The target is archaeal translation initiation factor 1A 1.

Target sequence: MTLADLKKPTSRATPSTEETFTRVRTPRRENNEILATVESLLGANRLRLRCMDGVVRMGRIPGSMKKKTWIREGDVVIVVPWEFQNEKADVIWKYTRPQVDWLERKGYLKG

Starting binder: QPPYASYYAYMRRYEGLYAKLQRYQRAWSELMDAGKVDSPEFQRLDRELDRYYDAWLAARAAQ

Folding the sequences together gives this model.
Amino acid sequence: MTLADLKKPTSRATPSTEETFTRVRTPRRENNEILATVESLLGANRLRLRCMDGVVRMGRIPGSMKKKTWIREGDVVIVVPWEFQNEKADVIWKYTRPQVDWLERKGYLKG
Amino acid sequence: QPPYASYYAYMRRYEGLYAKLQRYQRAWSELMDAGKVDSPEFQRLDRELDRYYDAWLAARAAQ
Repeated sequence: MTLADLKKPTSRATPSTEETFTRVRTPRRENNEILATVESLLGANRLRLRCMDGVVRMGRIPGSMKKKTWIREGDVVIVVPWEFQNEKADVIWKYTRPQVDWLERKGYLKG
Repeated sequence: QPPYASYYAYMRRYEGLYAKLQRYQRAWSELMDAGKVDSPEFQRLDRELDRYYDAWLAARAAQ
């Protein structure tokens, strides 16, 4: 089962084992969330991010995320740009490889 | 204290968390731009930013 927050799919949930499928989080426009690809690691919990709005930003990796998982070049993330400095952003979510495949299939990474 | 005053208290807490988050973001950015990413002060700010970042994310998710 695939769902997108920005799109209401024509779907009926099958009342079976399909309920175990992973739901893929999408960026929420109301929260100023943007998809980005990690272009490089800059050290000191910093990333160079290529964001889907066309802006290259420096991303900060929060410690809680760093302890749970680690971020590599080529990973896809959700970021929130800083209000007072648009060139910087906080990373709030990291996708797994199957989730990135889903995003690609659905066209979220075009641009 | 009435139970339903909690909505107003929640909204004030969220706004206060965001303001603190932004204050630490500014301090963090200033030290980073000055090339002081290895300084103890930067490391302290990075930890404080983590504190408020986690609280802010939790408050966002509770909406």

All structures here, and all verdicts on whether a change strengthens, weakens or preserves binding, are computed rather than measured.

Round 1 makes the change L49S in the binder's third helix, where leucine packs against target R60. The variant's complex is predicted to be less tight than that of the starting design. No reliable pose emerges, but serine is probably too short and polar to cover the arginine's hydrocarbon stem. Leucine stays.

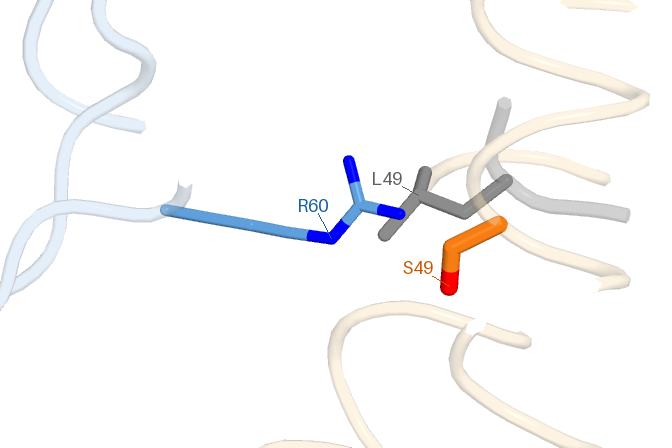
L49S beside target R60, with the old side chain gray, the new one orange and target residues blue. Here and below, any dashes link polar atoms that lie close in one sampled model; the text follows the consensus of the predictions, so the two can differ.

Round 2 tries Y18H in the second helix, where tyrosine rests against target E83 and hydrogen-bonds to it. The model suggests that binding is about unchanged. Histidine gives up the packing but keeps the hydrogen bond, which may be what matters here. With no clear gain, tyrosine remains.

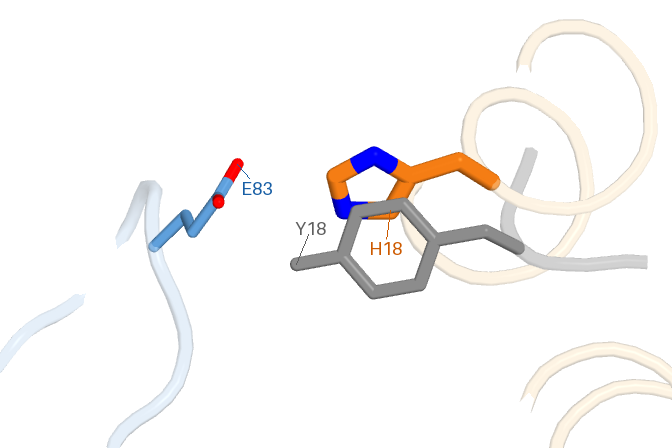
Y18H beside target E83.

Round 3 tests F42Y in the third helix, where phenylalanine has no consistent contact with the target. The variant should bind more tightly than the best design so far. Tyrosine lies against target A44 and hydrogen-bonds to its backbone, so the added hydroxyl likely gives the ring an anchor. F42Y is kept.

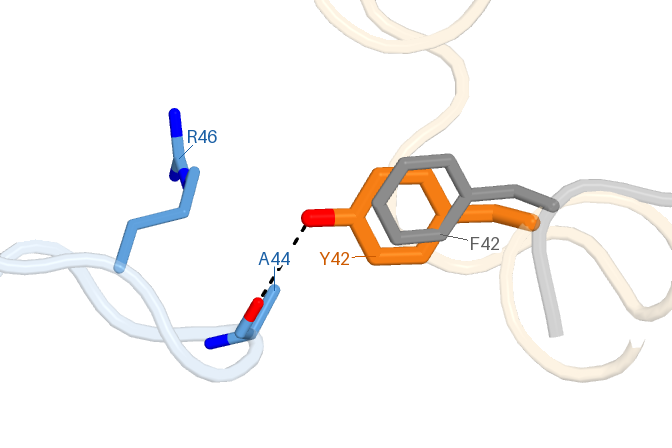
F42Y with target A44 and R46.

Round 4 combines Q22V+R26Y+Y42V+D50T. Binder Q22 and R26 lean on target F84, Y42 holds target A44, and D50 makes a salt bridge to target R60 and a hydrogen bond to the G63 backbone. The predicted complex is far weaker than that of the best design so far. It has no dependable pose. Losing the hydroxyl and the acid could both hurt, but blame cannot be divided, and the set is dropped.

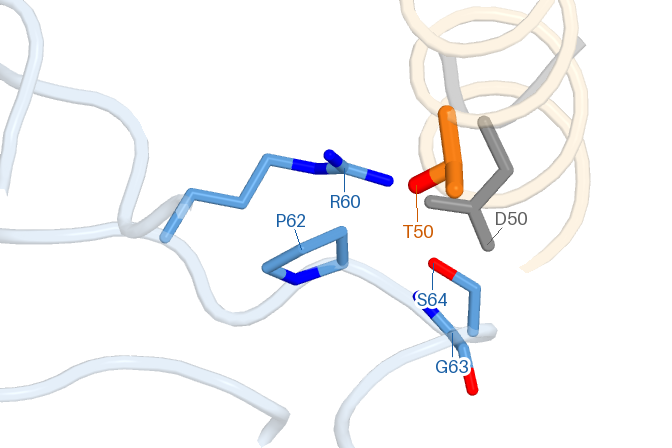
D50T, laid onto the earlier design's pose, with target R60, P62, G63 and S64.

Round 5 makes M32F in the second helix, where methionine packs against target R46, M58 and K88. The modeled complex suggests looser binding. Phenylalanine reaches the same residues, but binder Q22, S29 and V37 lose packing, as though the rigid ring props the surfaces apart. It is not kept.

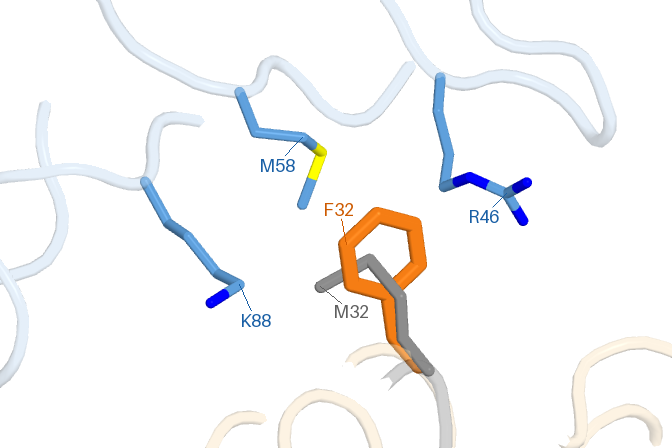
M32F among target R46, M58 and K88.

Round 6 replaces the same methionine through M32V. This variant should bind more tightly than the best design so far. Valine retains target R46 and M58 while letting go of K88; binder W28 now meets target K88, and binder V37 reaches target R46. A compact side chain probably lets its neighbors settle closer. M32V is carried forward.

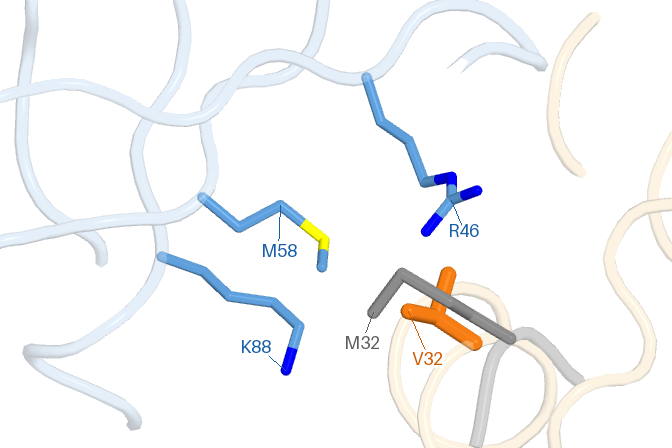
M32V among target R46, M58 and K88.

Round 7 tries P2I+E15P+A34E+V37T. Of the original residues, only V37, in a loop, steadily touches the target, at A44 and R46. The variant's complex is predicted to be tighter. T37 keeps those contacts, and the other new residues make no lasting ones. Elsewhere, binder S6 gains target N31 and binder Y8 gains target V80 and W82, while binder Q25 and R26 leave target F84. The benefit may come indirectly, from reseating the binder's N-terminal region. No single change can be credited, and all are kept.

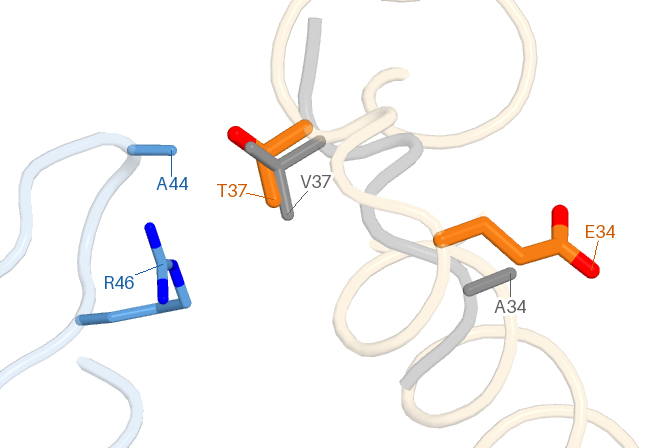
V37T and A34E with target A44 and R46.

Round 8 tests Y53E in the third helix, where tyrosine packs against target P62 and I92. The model suggests much looser binding. Glutamate forms a salt bridge with target R60 and a hydrogen bond to the G63 backbone, but I92 is released and the binder shifts. The new polar bonds apparently cannot replace a ring on this nonpolar patch. The change is discarded.

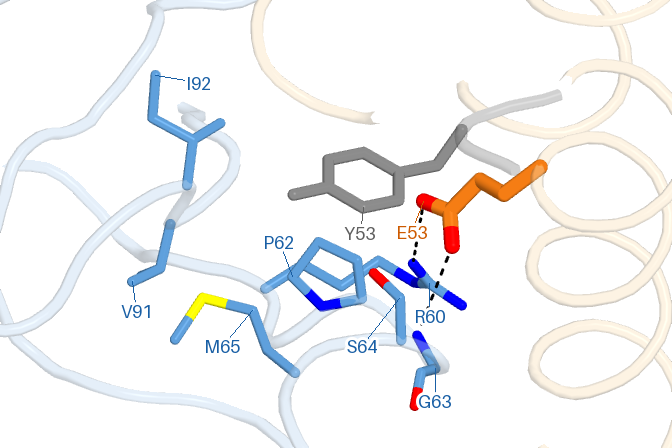
Y53E with target R60, P62, G63, S64, M65, V91 and I92.

Round 9 replaces that tyrosine through Y53W. The variant should bind far more tightly than the best design so far. Tryptophan keeps target P62 and I92 and extends to V80 and D90, so its broader ring probably buries more of the same patch. Y53W is adopted.

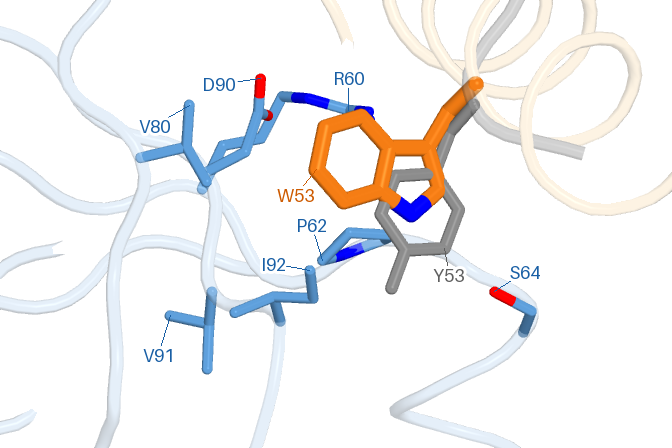
Y53W with target R60, P62, S64, V80, D90, V91 and I92.

Round 10 makes Q25N in the second helix, where glutamine packs against target W82 and has a backbone hydrogen bond with target Q85. The complex is predicted to be less tight. Asparagine touches target W82 and F84, but the hydrogen bond disappears and binder L49 loses W82. The shorter side chain may seat the helix less well, and glutamine stays.

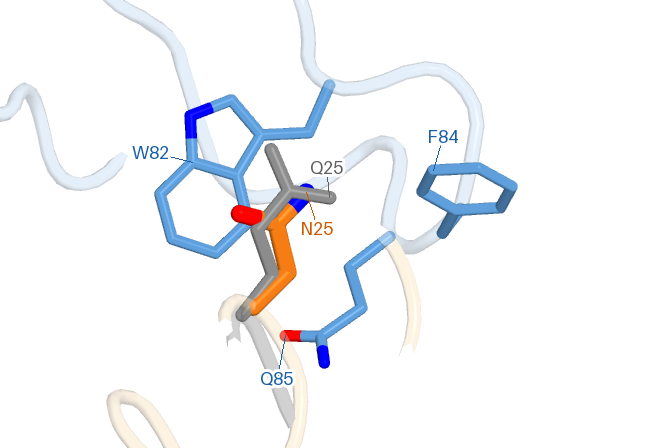
Q25N with target W82, F84 and Q85.

Round 11 combines L21F+D46S+D50N+W53M. Binder L21 has no steady contact, D46 and D50 both form salt bridges with target R60, and W53 covers the patch around target P62 and I92. The model suggests far looser binding. The binder moves, both salt bridges vanish although N50 still hydrogen-bonds to target R60, and the other new residues only graze the target. Lost charge and lost ring surface are both plausible causes. The set is rejected.

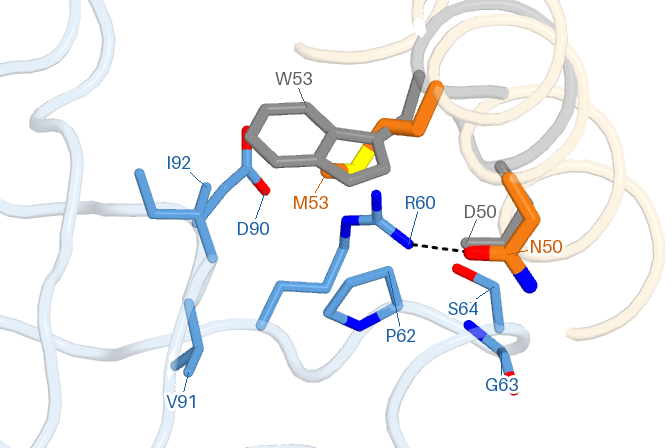
W53M and D50N with target R60, P62, G63, S64, D90, V91 and I92.

Round 12 tries S6I in the N-terminal loop, where serine sits against target N31. The variant should bind much less tightly than the best design so far. The pose shifts, and isoleucine merely brushes target E30. Binder A5 loses its backbone hydrogen bond to target N31, and binder Y8 leaves target V80 and W82. A bulky nonpolar group seems ill suited to this polar loop, so serine stays.

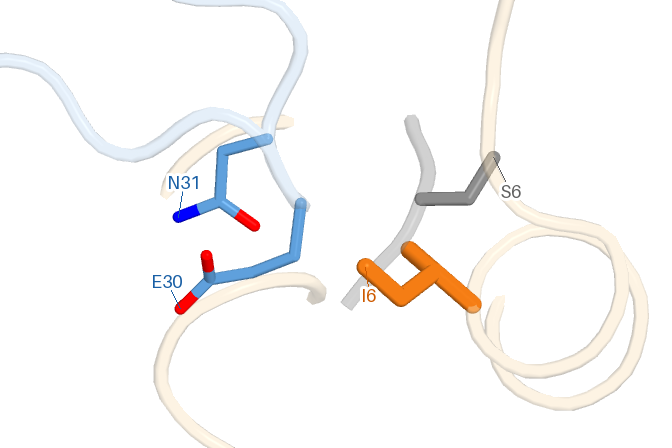
S6I with target E30 and N31, the old binder laid onto the new pose.

Round 13 tests A5N+Y7I+S29T+Y42E. Binder A5 bonds through its backbone to target N31, Y7 skims target D90, S29 hydrogen-bonds to target Q85 and K88, and Y42 holds target A44. The predicted complex is far weaker. N5 only packs against N31, T29 keeps Q85 but not K88, and I7 and E42 find no steady partner. The lost hydrogen bonds may together explain the result. None of these changes is kept.

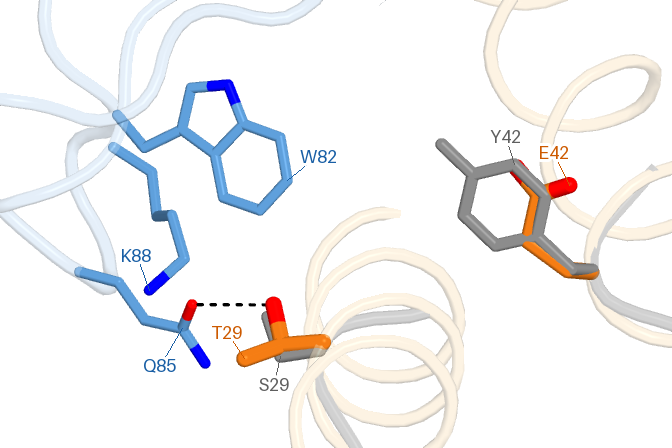
S29T and Y42E with target W82, Q85 and K88, the old binder laid onto the new pose.

Round 14 makes R12N+W28L+T37W+L57Q. Binder R12 forms a salt bridge with target E83, and W28 packs among target R46, M58, R60, W82 and K88. Binder T37 touches target R46, and L57 grazes target S64. The model suggests much looser binding. The binder shifts: N12 loses E83, L28 retains only W82, W37 stays on R46, and Q57 brushes target I92. Shrinking the central tryptophan is a likely cause, though it is not tested alone. The set is dropped.

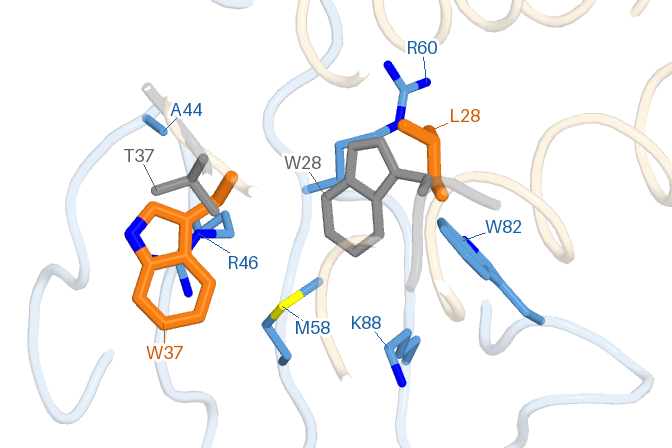
W28L and T37W with target A44, R46, M58, R60, W82 and K88.

Round 15 tries S6L, replacing the serine that rests on target N31. The variant should bind far less tightly than the best design so far. Leucine finds no stable contact, and binder A5 and Q25 lose their backbone hydrogen bonds with target N31 and Q85. As with isoleucine, nonpolar bulk probably unseats the loop. Serine remains.

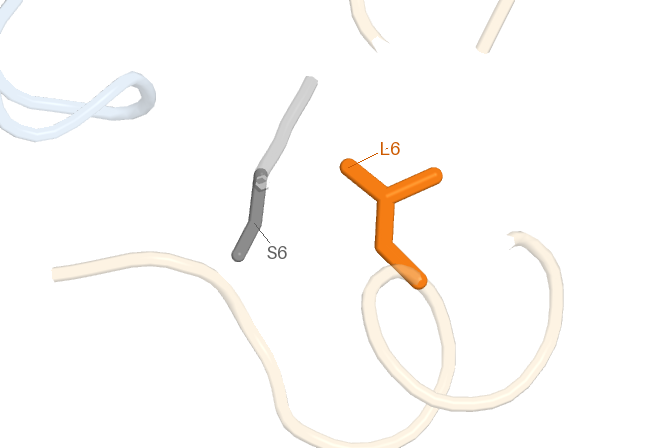
S6L, with the old binder laid onto the new pose and no target residue near enough to draw.

Round 16 combines A5L+Q25N+R26Y+L57M. Binder A5 bonds to target N31, Q25 contacts target W82 and Q85, and R26 and L57 lightly touch target Q85 and S64, respectively. The complex is predicted to be far weaker. Y26 packs against target F84 and Q85, and binder D46 and D50 gain salt bridges to target K66, but L5 and N25 lose the backbone hydrogen bonds. Those losses may outweigh the gains; only Q25N has been shown unfavorable on its own. The set is discarded.

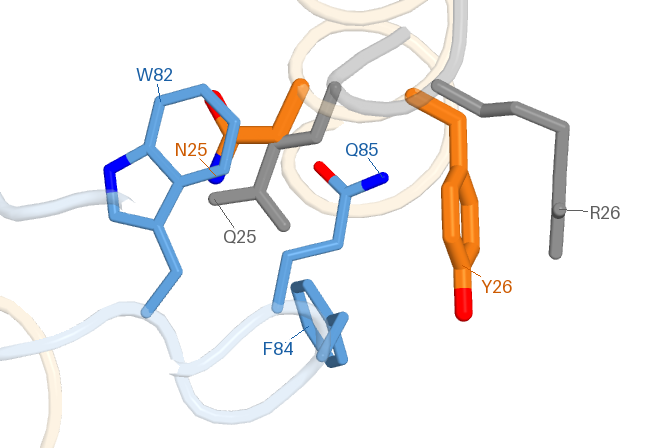
Q25N and R26Y with target W82, F84 and Q85.

Round 17 tests Y18F, where tyrosine hydrogen-bonds to target E83 and packs against target F84. The model suggests far looser binding. Phenylalanine hardly reaches E83, and binder A5, Y8 and Q25 also lose contacts. Since histidine was tolerated here in an earlier design, the position probably needs a hydrogen-bond donor. Tyrosine stays.

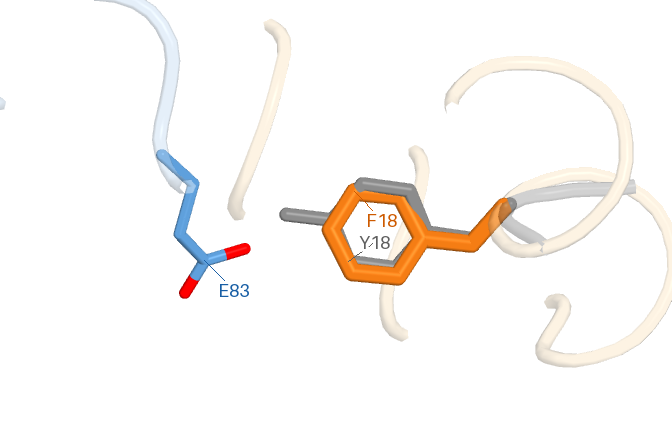
Y18F beside target E83, the old binder laid onto the new pose.

The best design overall comes from round 9 and carries P2I+E15P+M32V+A34E+V37T+F42Y+Y53W. It has a confidently modeled interface and is predicted to bind far more tightly than the starting design.

Final binder: QIPYASYYAYMRRYPGLYAKLQRYQRAWSELVDEGKTDSPEYQRLDRELDRYWDAWLAARAAQ

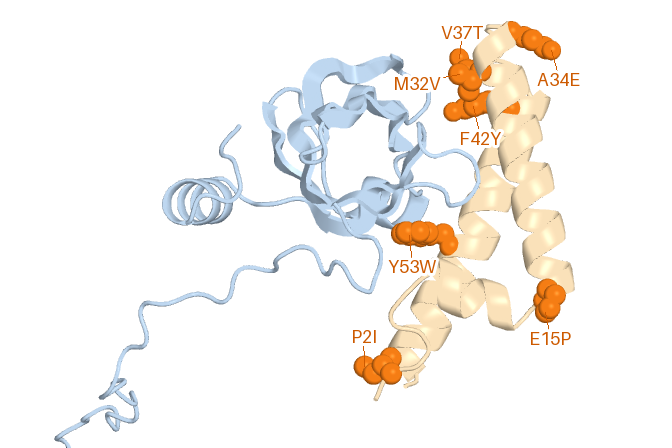
The whole final complex, with the target pale blue, the binder pale orange and side chains that differ from the start as orange spheres.

For this target, the predictions favor large aromatic rings on the main packing surfaces: binder W53 over target P62, V80 and I92, and probably binder W28 among target R46, M58 and W82. Beside these, they favor a compact valine at binder position 32 and a leucine at 49, against target R60 and W82.

They also favor well-placed polar partners: a donor at binder position 18 for target E83, tyrosine at 42 for the target A44 backbone, glutamine at 25 near target W82 and Q85, and a small serine at 6 against target N31. Binder D46 and D50 pair with target R60, binder R12 with target E83, and binder S29 with target Q85 and K88, though these were changed only in groups.

The predictions argue against nonpolar bulk at binder position 6, a ring lacking a donor at 18, a shorter amide at 25, phenylalanine at 32, a small polar residue at 49 and an acid at 53.